A binder for this site has to fit a mostly helical surface that mixes carboxylates and other polar groups with nonpolar patches. It must cover the oily parts without leaving charged side chains stripped of water and short of a partner. The target is an NADPH-dependent 1-acyldihydroxyacetone phosphate reductase from Agaricomycetes incertae sedis, possibly a single domain of it, and the binder is a 118-residue nanobody. Every structure and binding effect described here is predicted by computation, not measured.

Target sequence: MVTSPKVVLITGCSKGGIGFSLCEEFASQGCKVYATARKLESMEGFAHENIEQLKLDVTSDEDVHEVISTVIEREGRIDVVVNNAGAACMGPLIDISMDDIRRTYETNTFSIIRMAKAIIPYMAARKSGTIVNIGSVVGETPTPWSGVYASTKSAWSSSVRAL

Starting nanobody: QVKLEESGGGLVQAGGSLRLSCAASGSTDNIFKMGWFRQAPGKEREFVADIFVLTGYTYYADSVKGRFTIYRDNYKNTVYLQMNSLKPEDTAVYYCNARVMGGGQEYWGQGTQVTVSS

Co-folded model of the target and the binder:
């Protein structure tokens, strides 16, 4: 009756990053992995066939809905969502535009909420699911030059328990 | 499995309105979206609108945006297509469609004729 593999959706999976490595680890454990990034070409070189690649801009409501709907249509479930996408906004706060601040929050904090709003109905219907929010060491140990980045990562690190 | 029952088609003058209904019955727990397609004589079946059951998200073909509204009732499993400002080019057989989660099994209604006279 079982035993479809666990379905994992991961954001921010460009080669060289933590997301890429997480995709490989989940796939090695027998999960069906959906790796996502803004550009498909940034995700070349996965070693496992059970990793599918999808284009996703986590700041777009339409993209988030379309990607999640695609996975649900194909698999019938999403068991784990890993919110790993991030953007840096570096520099003294006085020099950073409000638009840059908004974009950093859109990527690092609001995208978590956007993803949750799109996935929770499906997880709730199954009464099962896990949302993992990747925290940065910068977000938990702020530095003077990373103030905006640290505040966006700290905000969603705090929200991990909202589920 | 899933059974789709359509109603609401008919003849209407250009500029008029109709509301189509599609009731789903049977094994409906896994339906993740429902929608409408249409097929005019001699043309391919084309997408009109759909709605995602659990999230309420809706999509529309460009040709009907602003004129048609898809929605479902509070008791679910029935989807409506409110068609306003109808044009002769909206004349077609309208088919209800449902898709289930996991593998994308589709179900279709028998179709209902909509005729818009000029």
């Amino acid at each position: 009756m079982v035993t479809s593999p666990k379905v994992v959706l991961i954001t921010g999976c460009s080669k060289g990053g933590i997301g890429f490595s997480l995709c490989e680890e989940f796939a090695s454990q027998g999960c069906k992995v959906y790796a996502t990034a803004r550009k498909l070409e940034s995700m070349e070189g996965f070693a496992h066939e059970n990793i599918e690649q999808l284009k996703l801009d986590v700041t777009s409501d339409e993209d988030v809905h379309e990607v999640i709907s695609t996975v649900i249509e194909r698999e019938g479930r999403i068991d784990v969502v890993v919110n790993n996408a991030g953007a840096a906004c570096m520099g003294p706060l006085i020099d950073i535009s409000m638009d840059d601040i908004r974009r950093t929050y859109e990527t690092n904090t609001f995208s978590i909420i956007r993803m949750a709003k799109a996935i929770i109905p499906y997880m709730a219907a199954r009464k099962s699911g896990t949302i993992v929010n990747i925290g940065s060491v910068v977000g938990e140990t702020p530095t003077p030059w990373s103030g905006v980045y640290a505040s966006t990562k700290s905000a969603w690190s705090s929200s991990v328990r909202a589920l | 499995q899933v059974k789709l029952e359509e109603s609401g088609g008919g003849l209407v003058q250009a500029g008029g309105s109709l509301r189509l209904s599609c009731a789903a019955s049977g094994s409906t727990d896994n339906i993740f979206k429902m929608g409408w397609f249409r097929q005019a004589p001699g043309k391919e079946r084309e997408f009109v609108a759909d709605i995602f059951v659990l999230t309420g998200y809706t999509y529309y073909a460009d040709s009907v945006k602003g004129r048609f509204t898809i929605y479902r009732d509070n008791y679910k499993n029935t989807v409506y297509l409110q068609m306003n400002s109808l044009k002769p080019e909206d004349t077609a057989v309208y088919y209800c469609n449902a898709r289930v989660m996991g593998g994308g099994q589709e179900y279709w209604g028998q179709g209902t004729q909509v005729t818009v006279s000029s």

Numbering runs sequentially along each chain, not by an antibody scheme. In the starting model, the binder's F32 in CDR1 rests on the target's I72 and E73. In CDR2, F52 lies against the target's H65 and S69, L54 and T55 cover its P121 and Y122, and Y57 and Y59 both meet its H65. In CDR3, R99 forms a salt bridge with the target's E73, M101 nestles against its I72 and Y122, and G102 and G103 hydrogen-bond backbone to backbone with its I72 to R74 stretch. This design is the initial running best, and all swaps are made in the binder.

The first trial swaps F to G at position 52 and Q to K at position 105, and it underperforms the running best in silico. The F52 ring lay against the target's H65 and S69, while Q105 in CDR3 had no stable partner. The variant cannot be placed on the target with confidence. Losing a whole aromatic side chain is a plausible cause, though the trial does not separate the swaps.

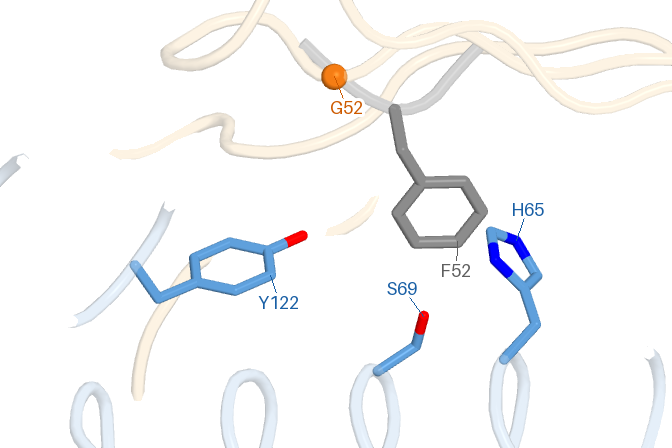
F to G at position 52 beside the target's H65, S69 and Y122, with the old side chain in gray, the new one in orange and target residues in blue. In every panel, a dashed line is a polar contact in that particular model; the discussion ignores those that don't recur across predictions.

Next come Y to Q at position 57 and Y to N at position 59, which together underperform by a wide margin in silico. Both CDR2 tyrosines leaned on the target's H65, and with amides in their place no reliable binding mode emerges. Amides can hydrogen-bond but offer much less flat surface, so at least one of the rings probably matters.

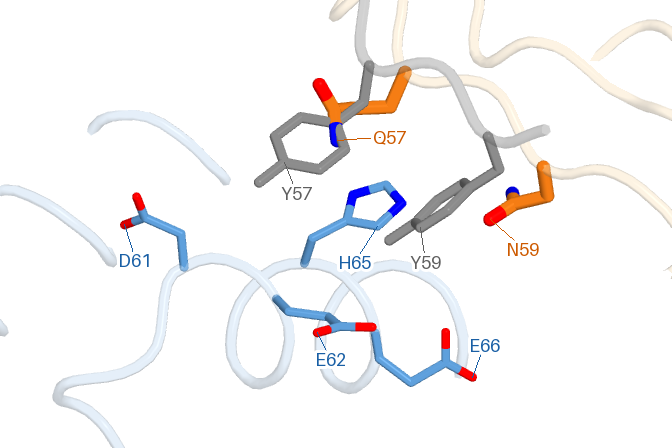
Y to Q at position 57 and Y to N at position 59, with the target's D61, E62, H65 and E66.

With Y to Q at position 59 and G to N at position 103, the design runs about level with the running best in silico. Q59 gives up the tyrosine's contact with the target's H65 and only grazes its E66. N103 keeps the backbone hydrogen bond to the target's E73 but not the one to R74. Both positions seem to have some latitude, which hints that the previous loss owed more to position 57 or to removing both rings. Neither swap is kept.

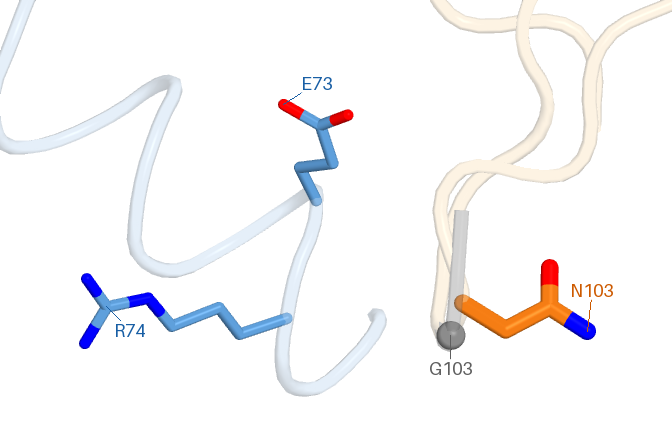
G to N at position 103, near the target's E73 and R74.

The swap of T to D at position 55 outperforms the running best in silico. T55 sat against the target's P121 and Y122, whereas D55 hydrogen-bonds to its H65. Other contacts appear too: the binder's K33 hydrogen-bonds to the target's S69, Y57 reaches its D61, and Y59 settles against its E62. A short carboxylate suits a histidine's ring NH, and this link may seat the neighboring residues better. D55 is carried forward in the new running best.

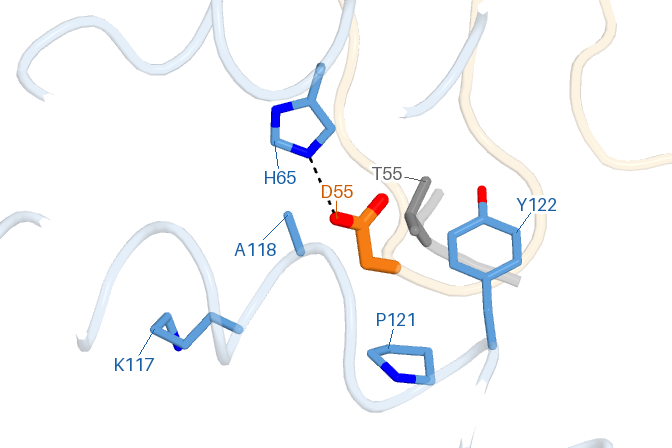
T to D at position 55, with the target's H65, K117, A118, P121 and Y122.

A trial combining M to V at position 101 with Q to N at position 105 heavily underperforms in silico. M101 spanned the target's I72 and Y122, Q105 had no regular contact, and the variant's placement is uncertain. A short, branched valine may be unable to bridge that patch as flexible methionine does, but the paired swap leaves this unproven.

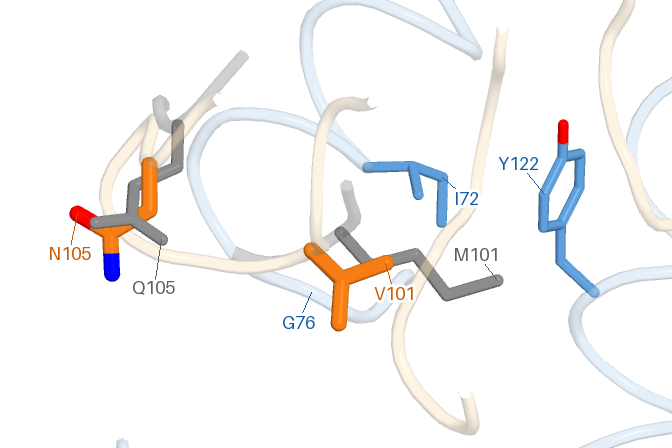
M to V at position 101 and Q to N at position 105, with the target's I72, G76 and Y122.

Swapping K to T at position 33, in CDR1, also underperforms by a long way in silico. The lysine hydrogen-bonded to the target's S69, and the threonine finds no lasting partner. The binder's F32 picks up the target's Y122, but Y57 loses D61, Y59 loses E62, and G104 loses a backbone hydrogen bond to the target's E73. Threonine is probably too short to reach the serine, and the scattered losses suggest that the whole binder shifts.

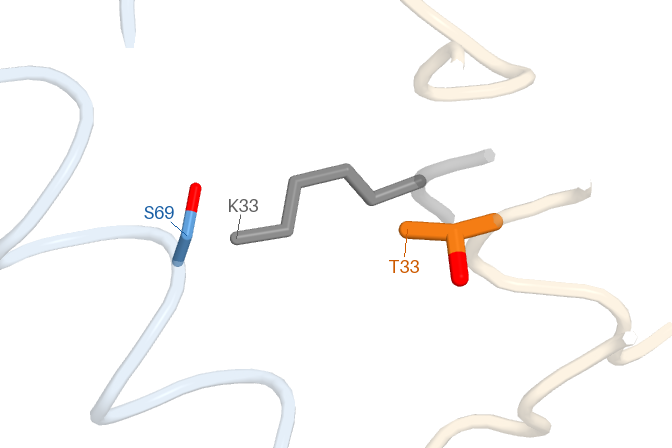
K to T at position 33, beside the target's S69.

L to F at position 54 gives a design that underperforms the running best in silico. Both side chains lie on the target's P121 and Y122, so the contacts do not explain the drop. The larger, flatter ring may simply fit less well.

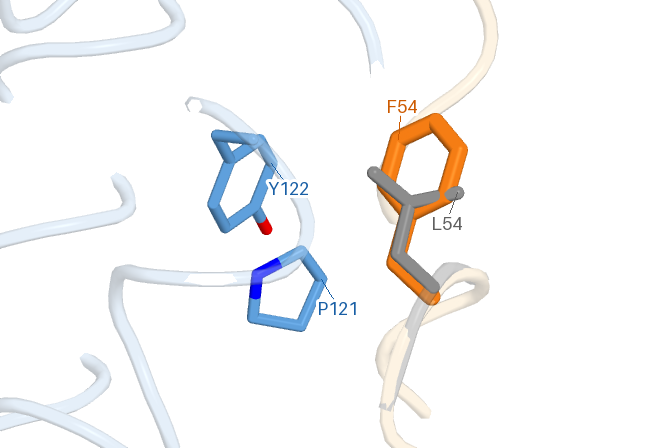
L to F at position 54, against the target's P121 and Y122.

When the swap is K to N at position 33, the design underperforms sharply in silico. The lysine's hydrogen bond to the target's S69 gives way to a complex that cannot be modelled confidently. Asparagine and threonine are both polar, but shorter than lysine and uncharged. Reach, positive charge near this acidic helix, or both therefore seem to count.

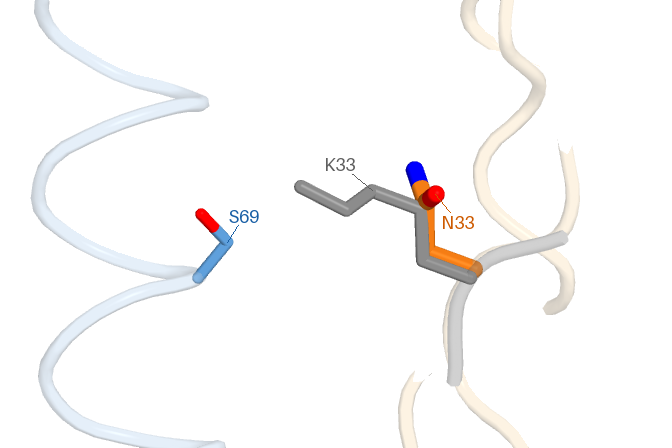
K to N at position 33, beside the target's S69.

Pairing D to T at position 55 with M to R at position 101 greatly underperforms in silico. The restored threonine touches the target's Y122 instead of bonding to H65. R101 keeps the target's I72 but trades Y122 for G76. The binder's Y59 returns to the target's H65, while the hydrogen bonds from K33 to S69 and from G104 to E73 disappear. Undoing the earlier gain presumably accounts for some of the loss, and a charged group on a nonpolar patch may add to it.

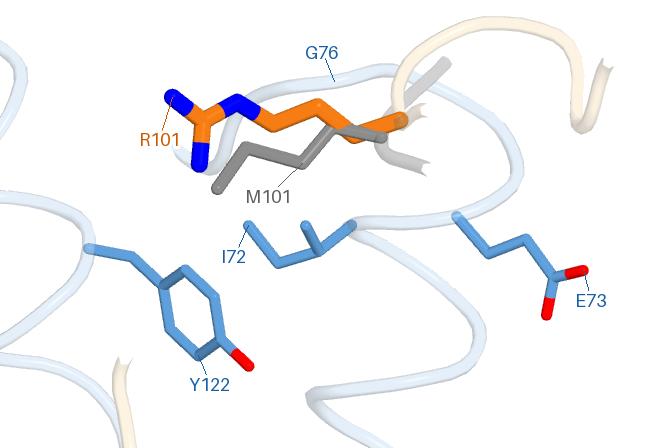
M to R at position 101, with the target's I72, E73, G76 and Y122.

The next swap, Y to W at position 57, underperforms in silico. Tryptophan keeps the tyrosine's contacts with the target's D61 and H65 and adds E62, and the binder's Y59 gains a hydrogen bond to H65. However, the binder's K33 lets go of the target's S69. The bigger ring may nudge the binder out of position, at a cost the added contacts do not repay.

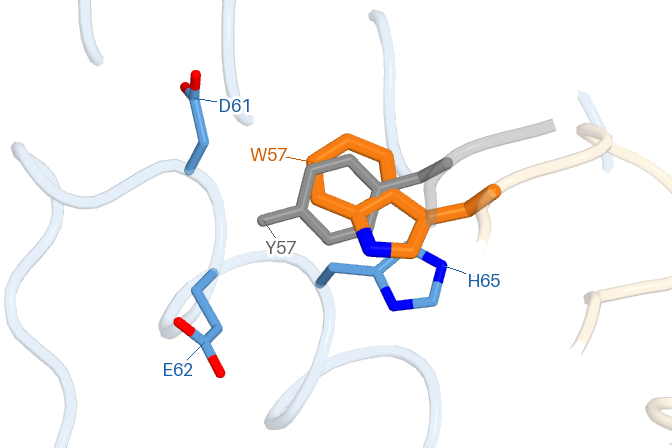
Y to W at position 57, with the target's D61, E62 and H65.

F to W at position 52 underperforms the running best by a large margin in silico. The new ring still meets the target's H65 and S69, and both it and the binder's F32 now touch the target's Y122. These contacts offer no clear reason for the loss, though crowding in a space suited to phenylalanine is possible.

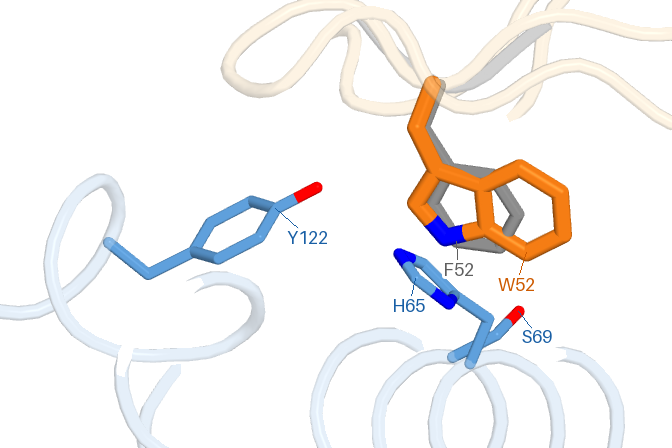
F to W at position 52, with the target's H65, S69 and Y122.

With G to K at position 102, the design severely underperforms in silico. The glycine made backbone hydrogen bonds with the target's I72 and E73, and the lysine variant has no dependable docked position. Such close approach near the end of a helix probably needs glycine's small size or its freedom to adopt unusual backbone angles.

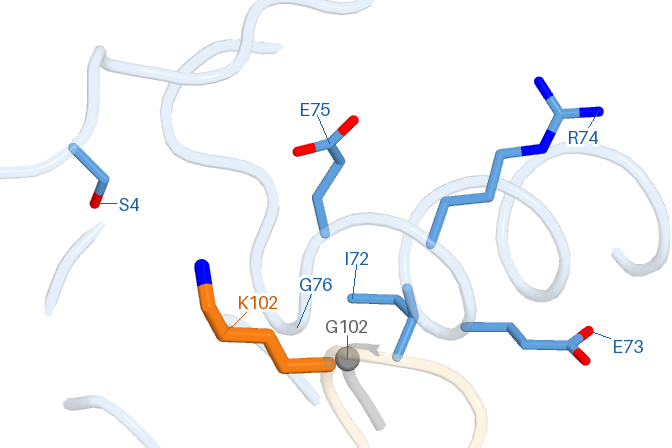
G to K at position 102, with the target's S4 and its I72 to G76 stretch.

Together, Q to K at position 105 and E to Q at position 106 outperform the running best in silico. Neither original CDR3 residue held a steady contact; afterward K105 only brushes the target's E73, and Q106 remains unengaged. Direct contacts explain little, but both swaps make the loop more positive, which may suit an acidic surface. Neither can be credited alone, and both join D55 in the new running best. The result also points to G52 as the likelier problem in the first trial.

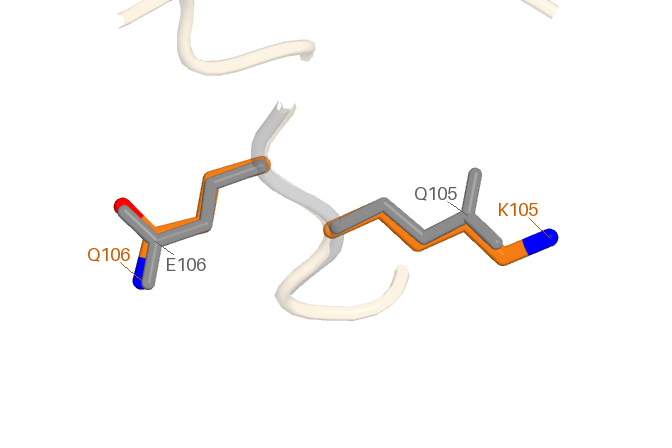
Q to K at position 105 and E to Q at position 106, with no target residue near enough to be drawn.

The combination of D to E at position 55 and Y to L at position 59 underperforms in silico. The longer E55 rests on the target's H65 and Y122, and its hydrogen bond moves from the histidine to the tyrosine. L59 still touches the target's E62 but lacks the hydroxyl with which Y59 bonded to it. The binder's F32 gains the target's Y122. Either lost hydrogen bond could be responsible.

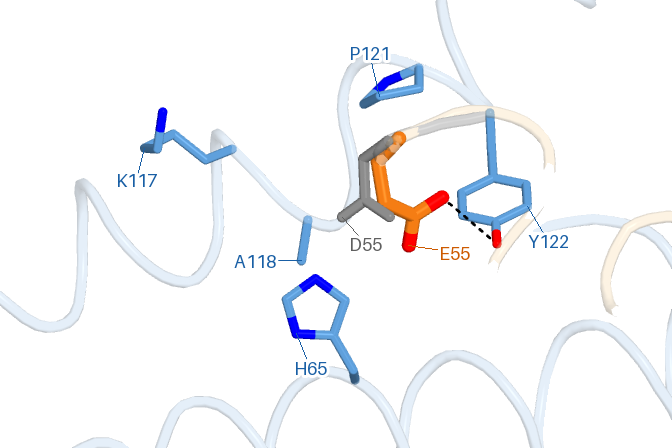
D to E at position 55, with the target's H65, K117, A118, P121 and Y122.

Swapping F to N at position 52 along with R to N at position 99 underperforms markedly in silico. N52 hydrogen-bonds to the target's Y122 rather than covering H65 and S69, and N99 reduces the salt bridge with the target's E73 to a hydrogen bond. The binder's F32 gains Y122 and its Q106 bonds to E73, but the links from K33 to S69 and from D55 to H65 are lost. The new polar contacts appear to be poor substitutes for a ring and a charge, though the cost of each swap is unknown.

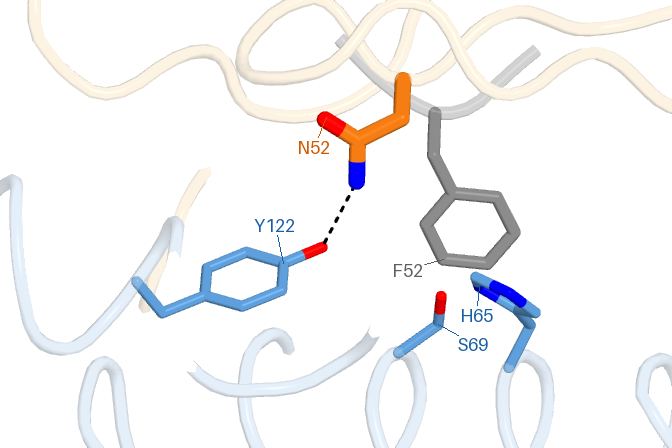
F to N at position 52, with the target's H65, S69 and Y122.

R to K at position 99 roughly matches the running best in silico. Lysine preserves the salt bridge with the target's E73 and also lies against that residue, suggesting that positive charge matters more here than arginine's shape. R99 stays.

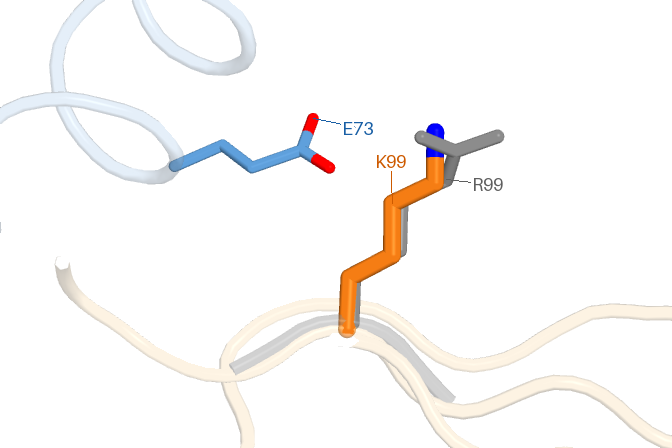
R to K at position 99, beside the target's E73.

The best design overall carries T to D at position 55, Q to K at position 105 and E to Q at position 106. It far outperforms the starting nanobody in silico, and its interface is predicted with confidence.

Final nanobody: QVKLEESGGGLVQAGGSLRLSCAASGSTDNIFKMGWFRQAPGKEREFVADIFVLDGYTYYADSVKGRFTIYRDNYKNTVYLQMNSLKPEDTAVYYCNARVMGGGKQYWGQGTQVTVSS

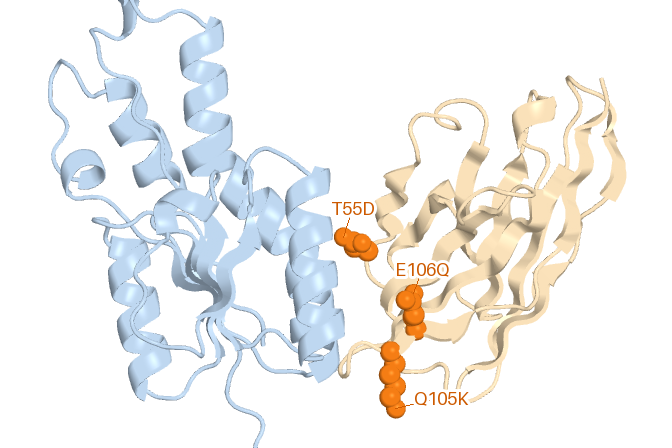
The final complex, with the target in pale blue, the binder in pale orange and the side chains that differ from the start as orange spheres.

The predictions favor a binder that follows the target's D61 to R74 helix and also covers its P121 and Y122. At the D61 end, they favor aspartate at binder position 55 to bond with the target's H65, and tyrosine at 57 to lie across D61, E62 and H65. Tyrosine at 59 adds a hydrogen bond to the target's E62, although that position appears more forgiving. Around the target's S69, they favor phenylalanine at 52 and a long, positive lysine at 33, with the binder's F32 spanning S69, I72 and E73. Leucine at 54 suits the target's P121 and Y122, and methionine at 101 bridges its I72 and Y122.

At the target's E73, the predictions favor arginine or lysine at binder position 99, a more positive pair at 105 and 106, and close backbone pairing from positions 102 to 104, with glycine retained at 102. They disfavor larger rings at 52, 54 and 57, short neutral residues at 33, and a bulky side chain at 102. Less certainly, because those swaps came in pairs, they also disfavor removing the ring at 52, removing both tyrosines at 57 and 59, or replacing methionine at 101 with a short or charged residue.